Nanobody variants against a DUF306 domain-containing protein

The target is a DUF306 domain-containing protein from Pseudomonadota, possibly one domain of it: MFNRTAKLTGMMILALMLTGCVSSGGIDPAVGNWNVVAVSALGTDEQTIVINNDMTGLLKAQGQDFTLRNVVSDSGALTFDVTFSIQGIDISAKFMGAIDGDAIKGELVTQFGNASVTGSRES

The starting binder is a nanobody (VHH), numbered sequentially along its chain: QVQLVESGGGLVQPGGSLRLSCAASRSLFSLYIMGWYRQAPGKERESVASHITPDRTKYADSVKGRFTISRDNAKNTVYLQMNSLKPEDTAVYYCTTLDPILLPESWGQGTQVTVSS

All structures and binding effects here are computed rather than measured.

The first variant, L28M+Y32Q, changes two binder residues in CDR1 that both rest against target L42. If these mutations were made, binding would probably be severely compromised. The model cannot place the variant reliably, so its contacts are unknown. Trading an aromatic ring for a polar amide may leave the target's leucine poorly covered, but the two mutations cannot be judged separately. The starting design remains the current lead.

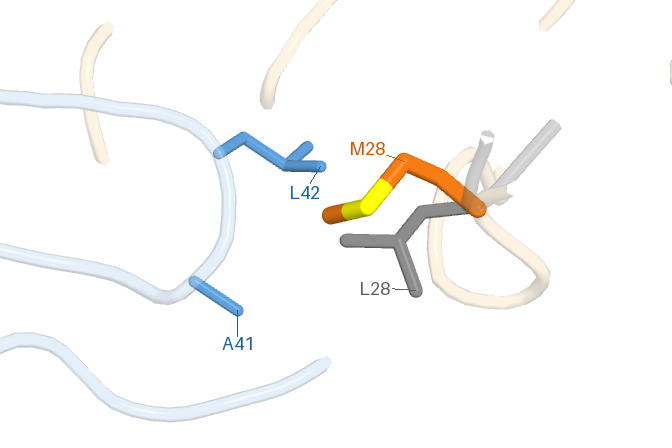
L28M beside target A41 and L42, with the old side chain gray, the new one orange and target residues blue. Here and below, any dashes link polar atoms that lie close in one sampled model; the text goes by what most predictions agree on, which may be fewer bonds.

S50D+L103V alters binder S50 in CDR2, which only grazes target I89, and L103 in CDR3, which lies against target F66, F84 and I86. This pair is expected to weaken the complex greatly. No dependable bound structure emerges. Aspartate would bring a charge close to a hydrophobic side chain, while valine is shorter than leucine and branches nearer the backbone; this variant alone cannot show which matters.

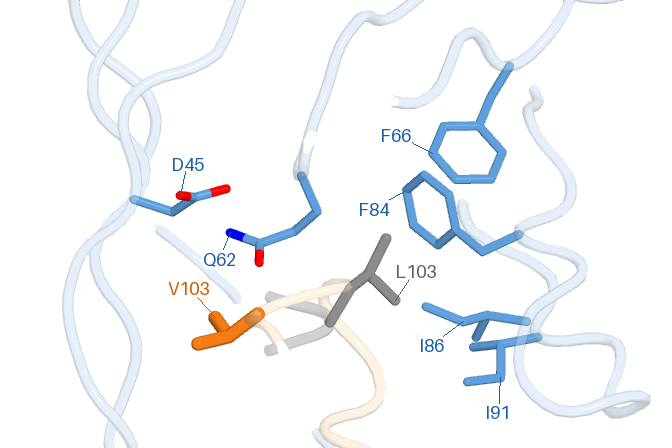
L103V laid onto the earlier design's pose, near target F66, F84 and I86.

S50D+I52L combines the same aspartate with a change at binder I52, a CDR2 residue that contacts target I89 and F112. Here the mutations sharply lower predicted binding. The binding mode is again uncertain. Because S50D is common to both variants, an acid beside target I89 is a reasonable suspect, although it is never tested alone.

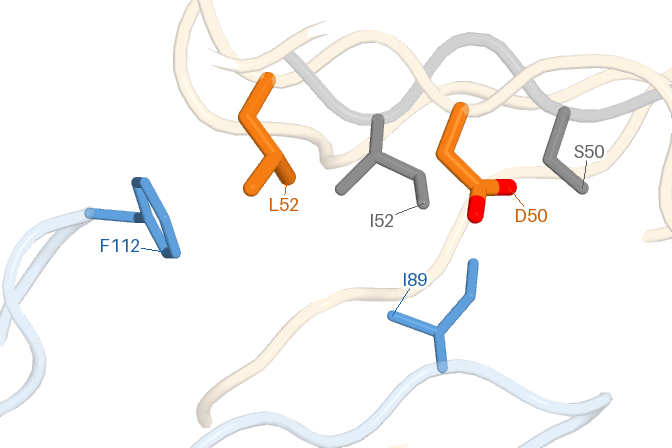
I52L and S50D with target I89 and F112.

Y32L+P100K replaces the binder's CDR1 tyrosine against target L42 and its CDR3 proline against target F112. The pair leaves the binder's modelled hold on the target far looser than in the current lead. The prediction settles on no clear arrangement. Leucine keeps position 32 hydrophobic but smaller, and lysine puts a flexible, charged chain where a rigid ring met phenylalanine, so either could disturb the fit.

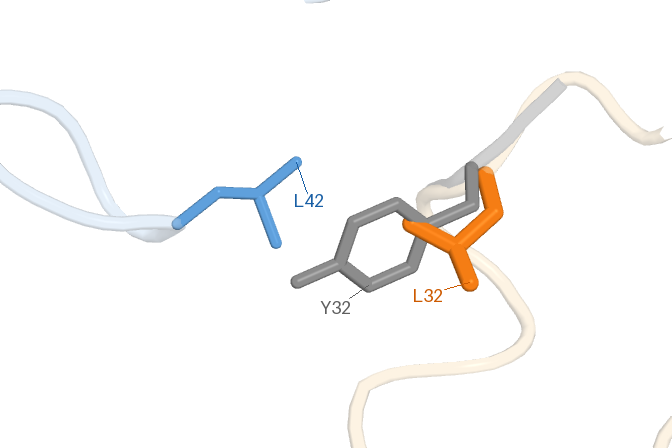
Y32L laid onto the earlier design's pose, beside target L42.

Y32N+I101K again changes the binder residue beside target L42, together with I101 in CDR3, which touches target S40, F112 and G113. Predicted affinity decreases steeply relative to the current lead. There is no trustworthy complex to inspect. Both mutations exchange a largely nonpolar contact for a polar or charged group, which is probably costly to bury without a partner.

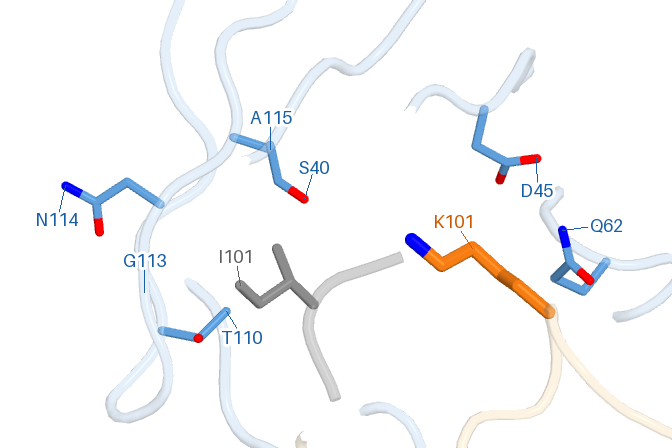
I101K laid onto the earlier design's pose, near target S40, G113, N114 and A115.

T96L acts at the base of the binder's CDR3, where threonine makes only glancing contact with target Q87. If this mutation were made, binding would probably be improved. The leucine now sits against Q87, and two binder framework residues join it: Y37 hydrogen-bonds to the backbone of Q87, and W107 rests against the same glutamine. The longer side chain seems to fill a gap and help seat this target loop against the nanobody body. T96L is carried forward in the current lead.

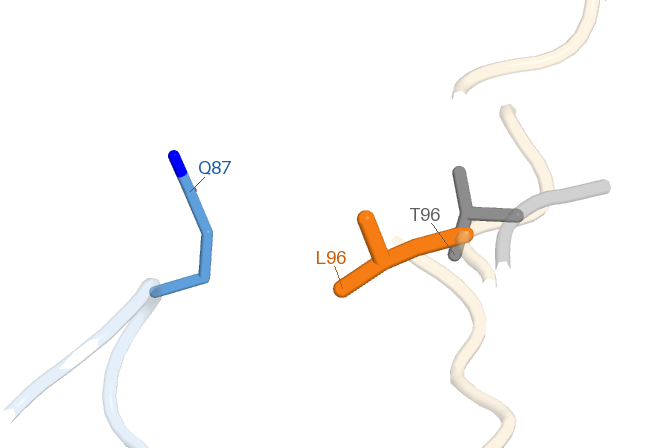
T96L beside target Q87.

P100F+I101V changes neighboring CDR3 residues of the binder. Both touch target F112, and I101 also reaches target S40 and G113. These mutations are expected to weaken the complex substantially. The model finds no convincing way to dock the variant. Phenylalanine adds bulk and removes proline's backbone restraint, while valine shortens the next side chain, and either might spoil the fit around target F112.

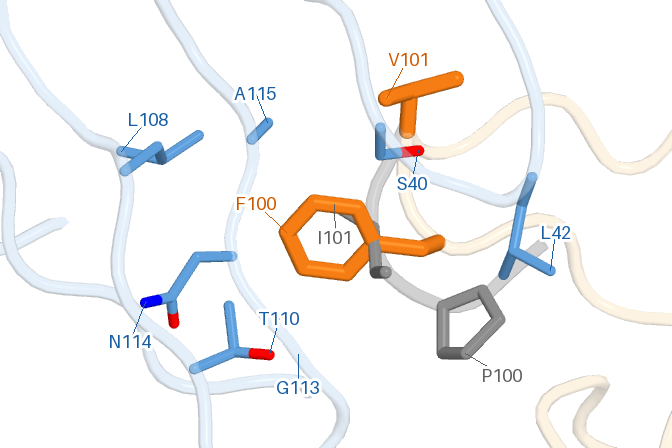
I101V and P100F near target S40, L42, T110 and G113.

T53N+P104R alters binder T53 in CDR2, which contacts target F112, and P104 in CDR3, which contacts target Q62. Here the pair raises predicted binding. R104 forms a salt bridge with target D45 and a hydrogen bond to the backbone of target T44. Binder N53 has no persistent contact, while binder I101 gains one with target A115. Arginine's reach and positive charge suit the acidic site and offer a plausible explanation, though neither mutation is isolated. Both enter the current lead.

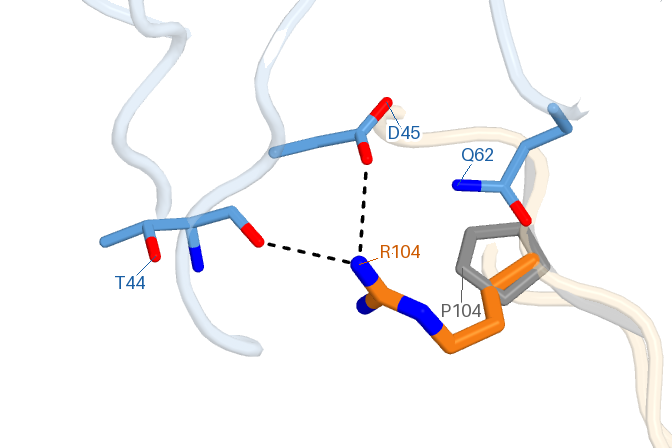
P104R with target T44, D45 and Q62.

I101P+L102Y changes binder I101, now against target S40, F112, G113 and A115, and L102, which lies over target A38, S40, G43, T44 and D45. The pair leaves the predicted hold much looser than in the current lead. The variant's position on the target is unresolved. Proline restricts the backbone and removes its amide hydrogen, and tyrosine is considerably larger than leucine, so the loop may no longer match this surface.

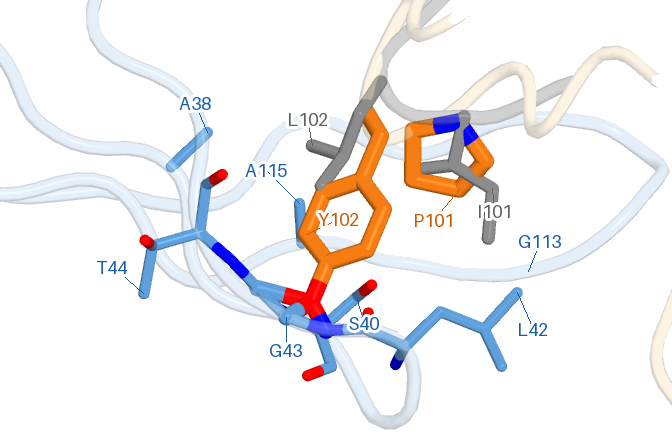
L102Y and I101P near target A38, S40, G43, T44 and A115.

I101S+L102S puts serine at the same two binder positions, which together cover the target from A38 to D45 and around F112. Modelled affinity decreases markedly against the current lead. No reliable complex is obtained. Two small hydroxyl-bearing side chains would bury much less nonpolar surface, which probably deprives the middle of CDR3 of its grip.

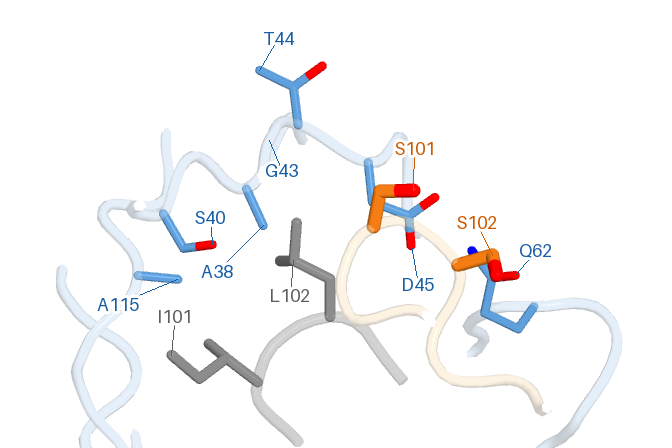
I101S and L102S laid onto the earlier design's pose, near target A38, S40, G43, T44 and A115.

L98I+P100I changes the binder's CDR3 contacts with target I86 and F112, respectively. If these mutations were made, binding would probably be heavily compromised. The model is unsure where the variant sits. Both positions stay hydrophobic, which suggests that shape matters too: isoleucine branches closer to the backbone than leucine and lacks proline's ring.

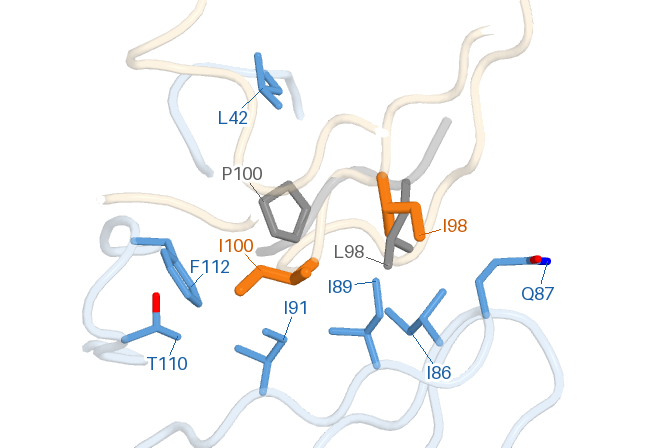
P100I and L98I near target I86, Q87, I89 and F112.

D99K+L102S reverses the charge of binder D99, which lies against target L42, and shrinks binder L102 over the target's A38 to D45 stretch. This combination is expected to weaken the complex considerably. K99 only brushes L42, and S102 retains just D45. Binder I52 picks up target I89, but binder I101 loses target F112, and binder R104 loses both its salt bridge and its hydrogen bond. The spread of losses suggests that CDR3 shifts as a whole, through either mutation or both.

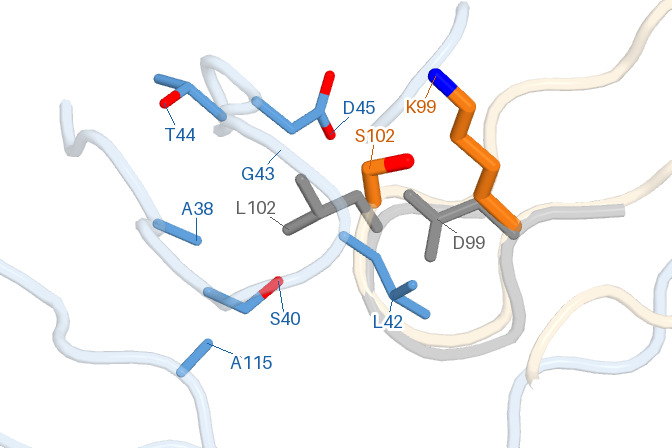
L102S and D99K near target A38, S40, L42, G43 and D45.

I101V, now on its own, removes one carbon from the binder side chain that meets target S40, F112, G113 and A115. Here the mutation strongly lowers predicted binding. Valine keeps S40, G113 and A115 and adds target N114, but no longer reaches F112. Binder I33 also loses F112, and binder Y32 moves from target L42 to F112. Binder Y37 exchanges its backbone hydrogen bond for another to target Q87, and binder D99 gains one to S40. Isoleucine's exact shape appears to organize the contacts around F112, and its loss could be enough to explain the earlier P100F+I101V result.

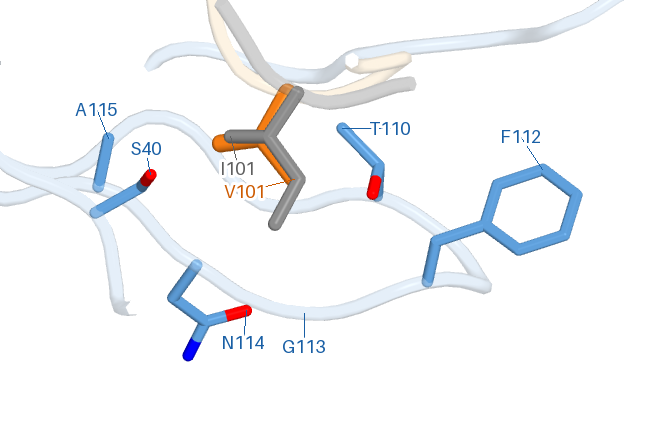
I101V with target S40, F112, G113, N114 and A115.

P54A+T97D changes a CDR2 and a CDR3 residue of the binder, neither of which is in regular contact with the target. The pair leaves the modelled hold tighter than in the current lead. The new residues also stay off the target, and binder L102 loses its contact with target S40. The contacts do not explain the gain, although an effect on loop conformation is possible. Both mutations are kept in the current lead.

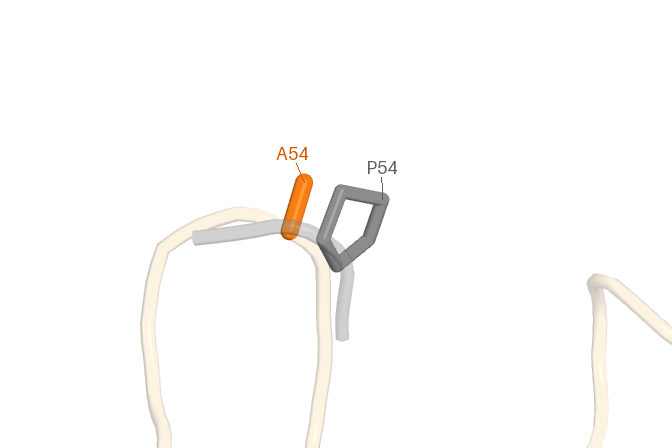
P54A, with no target residue close enough to be drawn.

I52F+L102R enlarges binder I52, now touching only target F112, and binder L102, which covers target A38, G43, T44 and D45. Predicted affinity decreases relative to the current lead. F52 contacts both I89 and F112 of the target. R102 gives up A38, adds contact with target L42 and hydrogen-bonds to its backbone, but forms no salt bridge with D45. Binder I33, N53 and L98 gain contacts, while binder E105 loses target I86. The added contacts do not account for the outcome; partly burying an unpaired charge may be one cost.

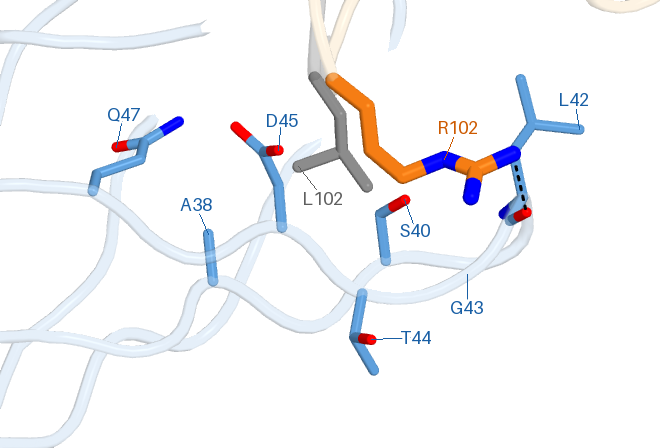
L102R near target A38, L42, G43, T44 and D45.

L103T puts a smaller, more polar residue where the binder's leucine meets target F66 and F84. If this mutation were made, binding would probably be about the same. Threonine keeps both contacts and adds target I86, while binder I101 gains target L42. Its methyl group may supply enough nonpolar surface for this patch. Since threonine resembles valine in shape, this tolerance also points toward S50D as the larger problem in S50D+L103V. The current lead keeps L103.

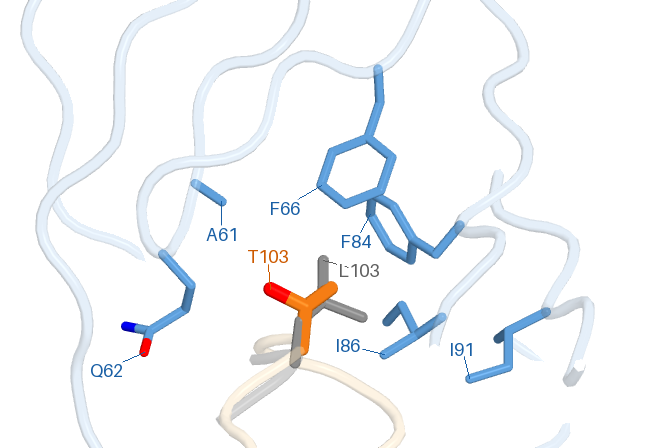
L103T with target F66, F84 and I86.

R56Y+L96R changes binder R56 in CDR2, at the edge of target Q111, and binder L96, which supports target Q87. These mutations are expected to weaken the complex. Y56 makes no lasting contact, and R96 only skims target Q87 and I89. Binder E105 loses its contacts with target I86 and Q87, including the hydrogen bond, although binder L102 regains target S40. A long, charged side chain at 96 may unsettle the Q87 site, consistent with the earlier benefit of leucine, but R56Y could contribute.

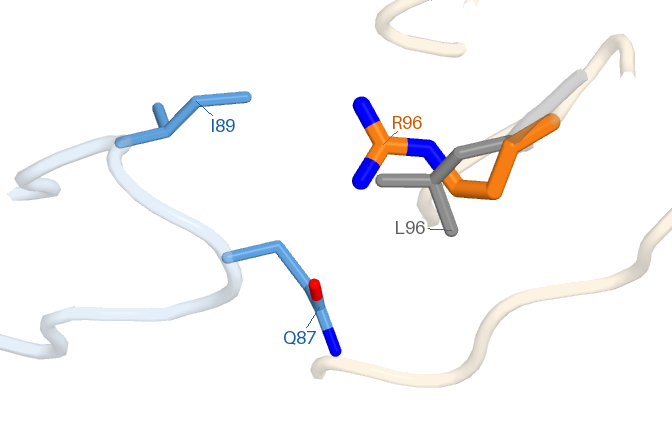
L96R beside target Q87 and I89.

L28N+L102N replaces two binder leucines, one against target L42 and the other over target A38, G43, T44 and D45. Here the pair lowers computed binding. N28 is only marginally in contact with target A41 and L42, and N102 keeps D45 alone. Binder I33 and I101 gain target I91 and L42, respectively, apparently without compensating. Asparagine is close to leucine in size, so its polarity and flatter shape are likely reasons for the thinner contact.

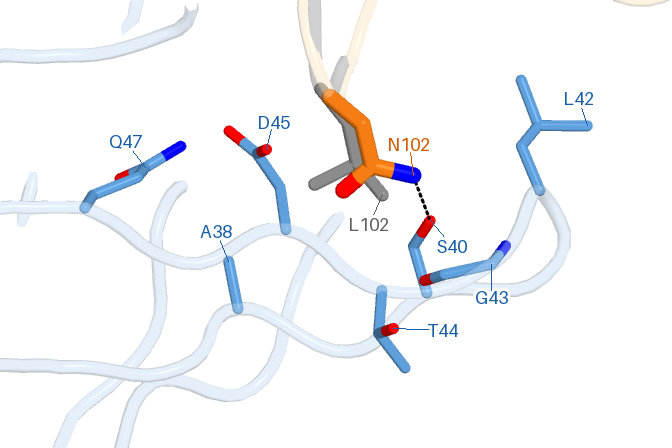
L102N near target A38, G43, T44 and D45.

R104W replaces the binder arginine that pairs with target D45, hydrogen-bonds to the backbone of target T44 and touches target Q62. The mutation leaves the predicted hold about as it was. Tryptophan lies against D45 and Q62 without either polar bond, while binder L102 regains target S40 and forms a hydrogen bond from its backbone to Q62. Broad ring contact and this new bond may offset the losses, so the salt bridge seems replaceable. The current lead keeps R104.

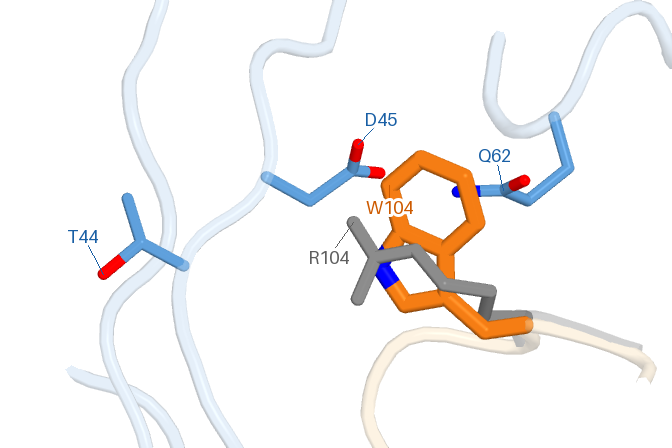
R104W with target T44, D45 and Q62.

The best design overall carries T53N+P54A+T96L+T97D+P104R. It is predicted to bind far better than the starting nanobody, with a confidently modelled interface.

Its sequence is: QVQLVESGGGLVQPGGSLRLSCAASRSLFSLYIMGWYRQAPGKERESVASHINADRTKYADSVKGRFTISRDNAKNTVYLQMNSLKPEDTAVYYCLDLDPILLRESWGQGTQVTVSS

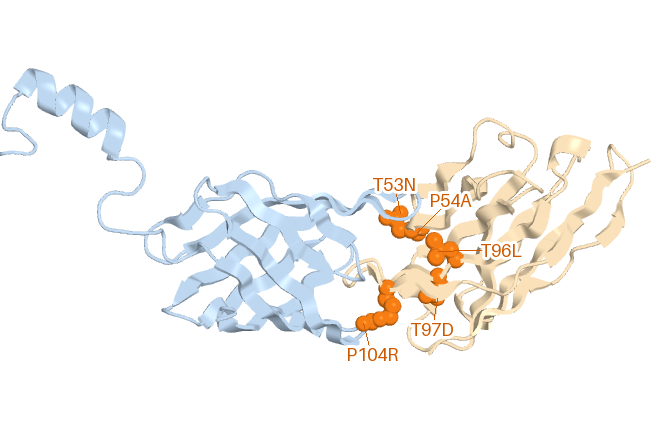
The final complex, with the target pale blue, the binder pale orange and the side chains that differ from the start as orange spheres.

The predictions favor a binder that covers the target's exposed hydrophobic residues with closely fitting side chains. Binder L28, L31, Y32 and D99 surround target L42; binder I33, I52, P100 and I101 meet target F112; and binder L98 and L103 contact target I86 and the F66/F84 patch, respectively. The clearest requirement is isoleucine at binder position 101, where even valine carries a large predicted cost. Y32, P100 and L102 also look worth preserving, though their replacements all come paired with other mutations.

Around the target's Q87 loop, the predictions favor leucine at binder position 96, supported by binder Y37, E105 and W107, with binder K58 hydrogen-bonding to the backbone of target G88. Binder position 104 accommodates a large side chain that reaches target D45 and Q62, either arginine or tryptophan, and position 103 accepts leucine or threonine. The modelled results argue against an acid at binder position 50, polar or charged replacements for the hydrophobic contacts at 28, 32, 96, 101 and 102, and reshaping CDR3 around P100 and I101.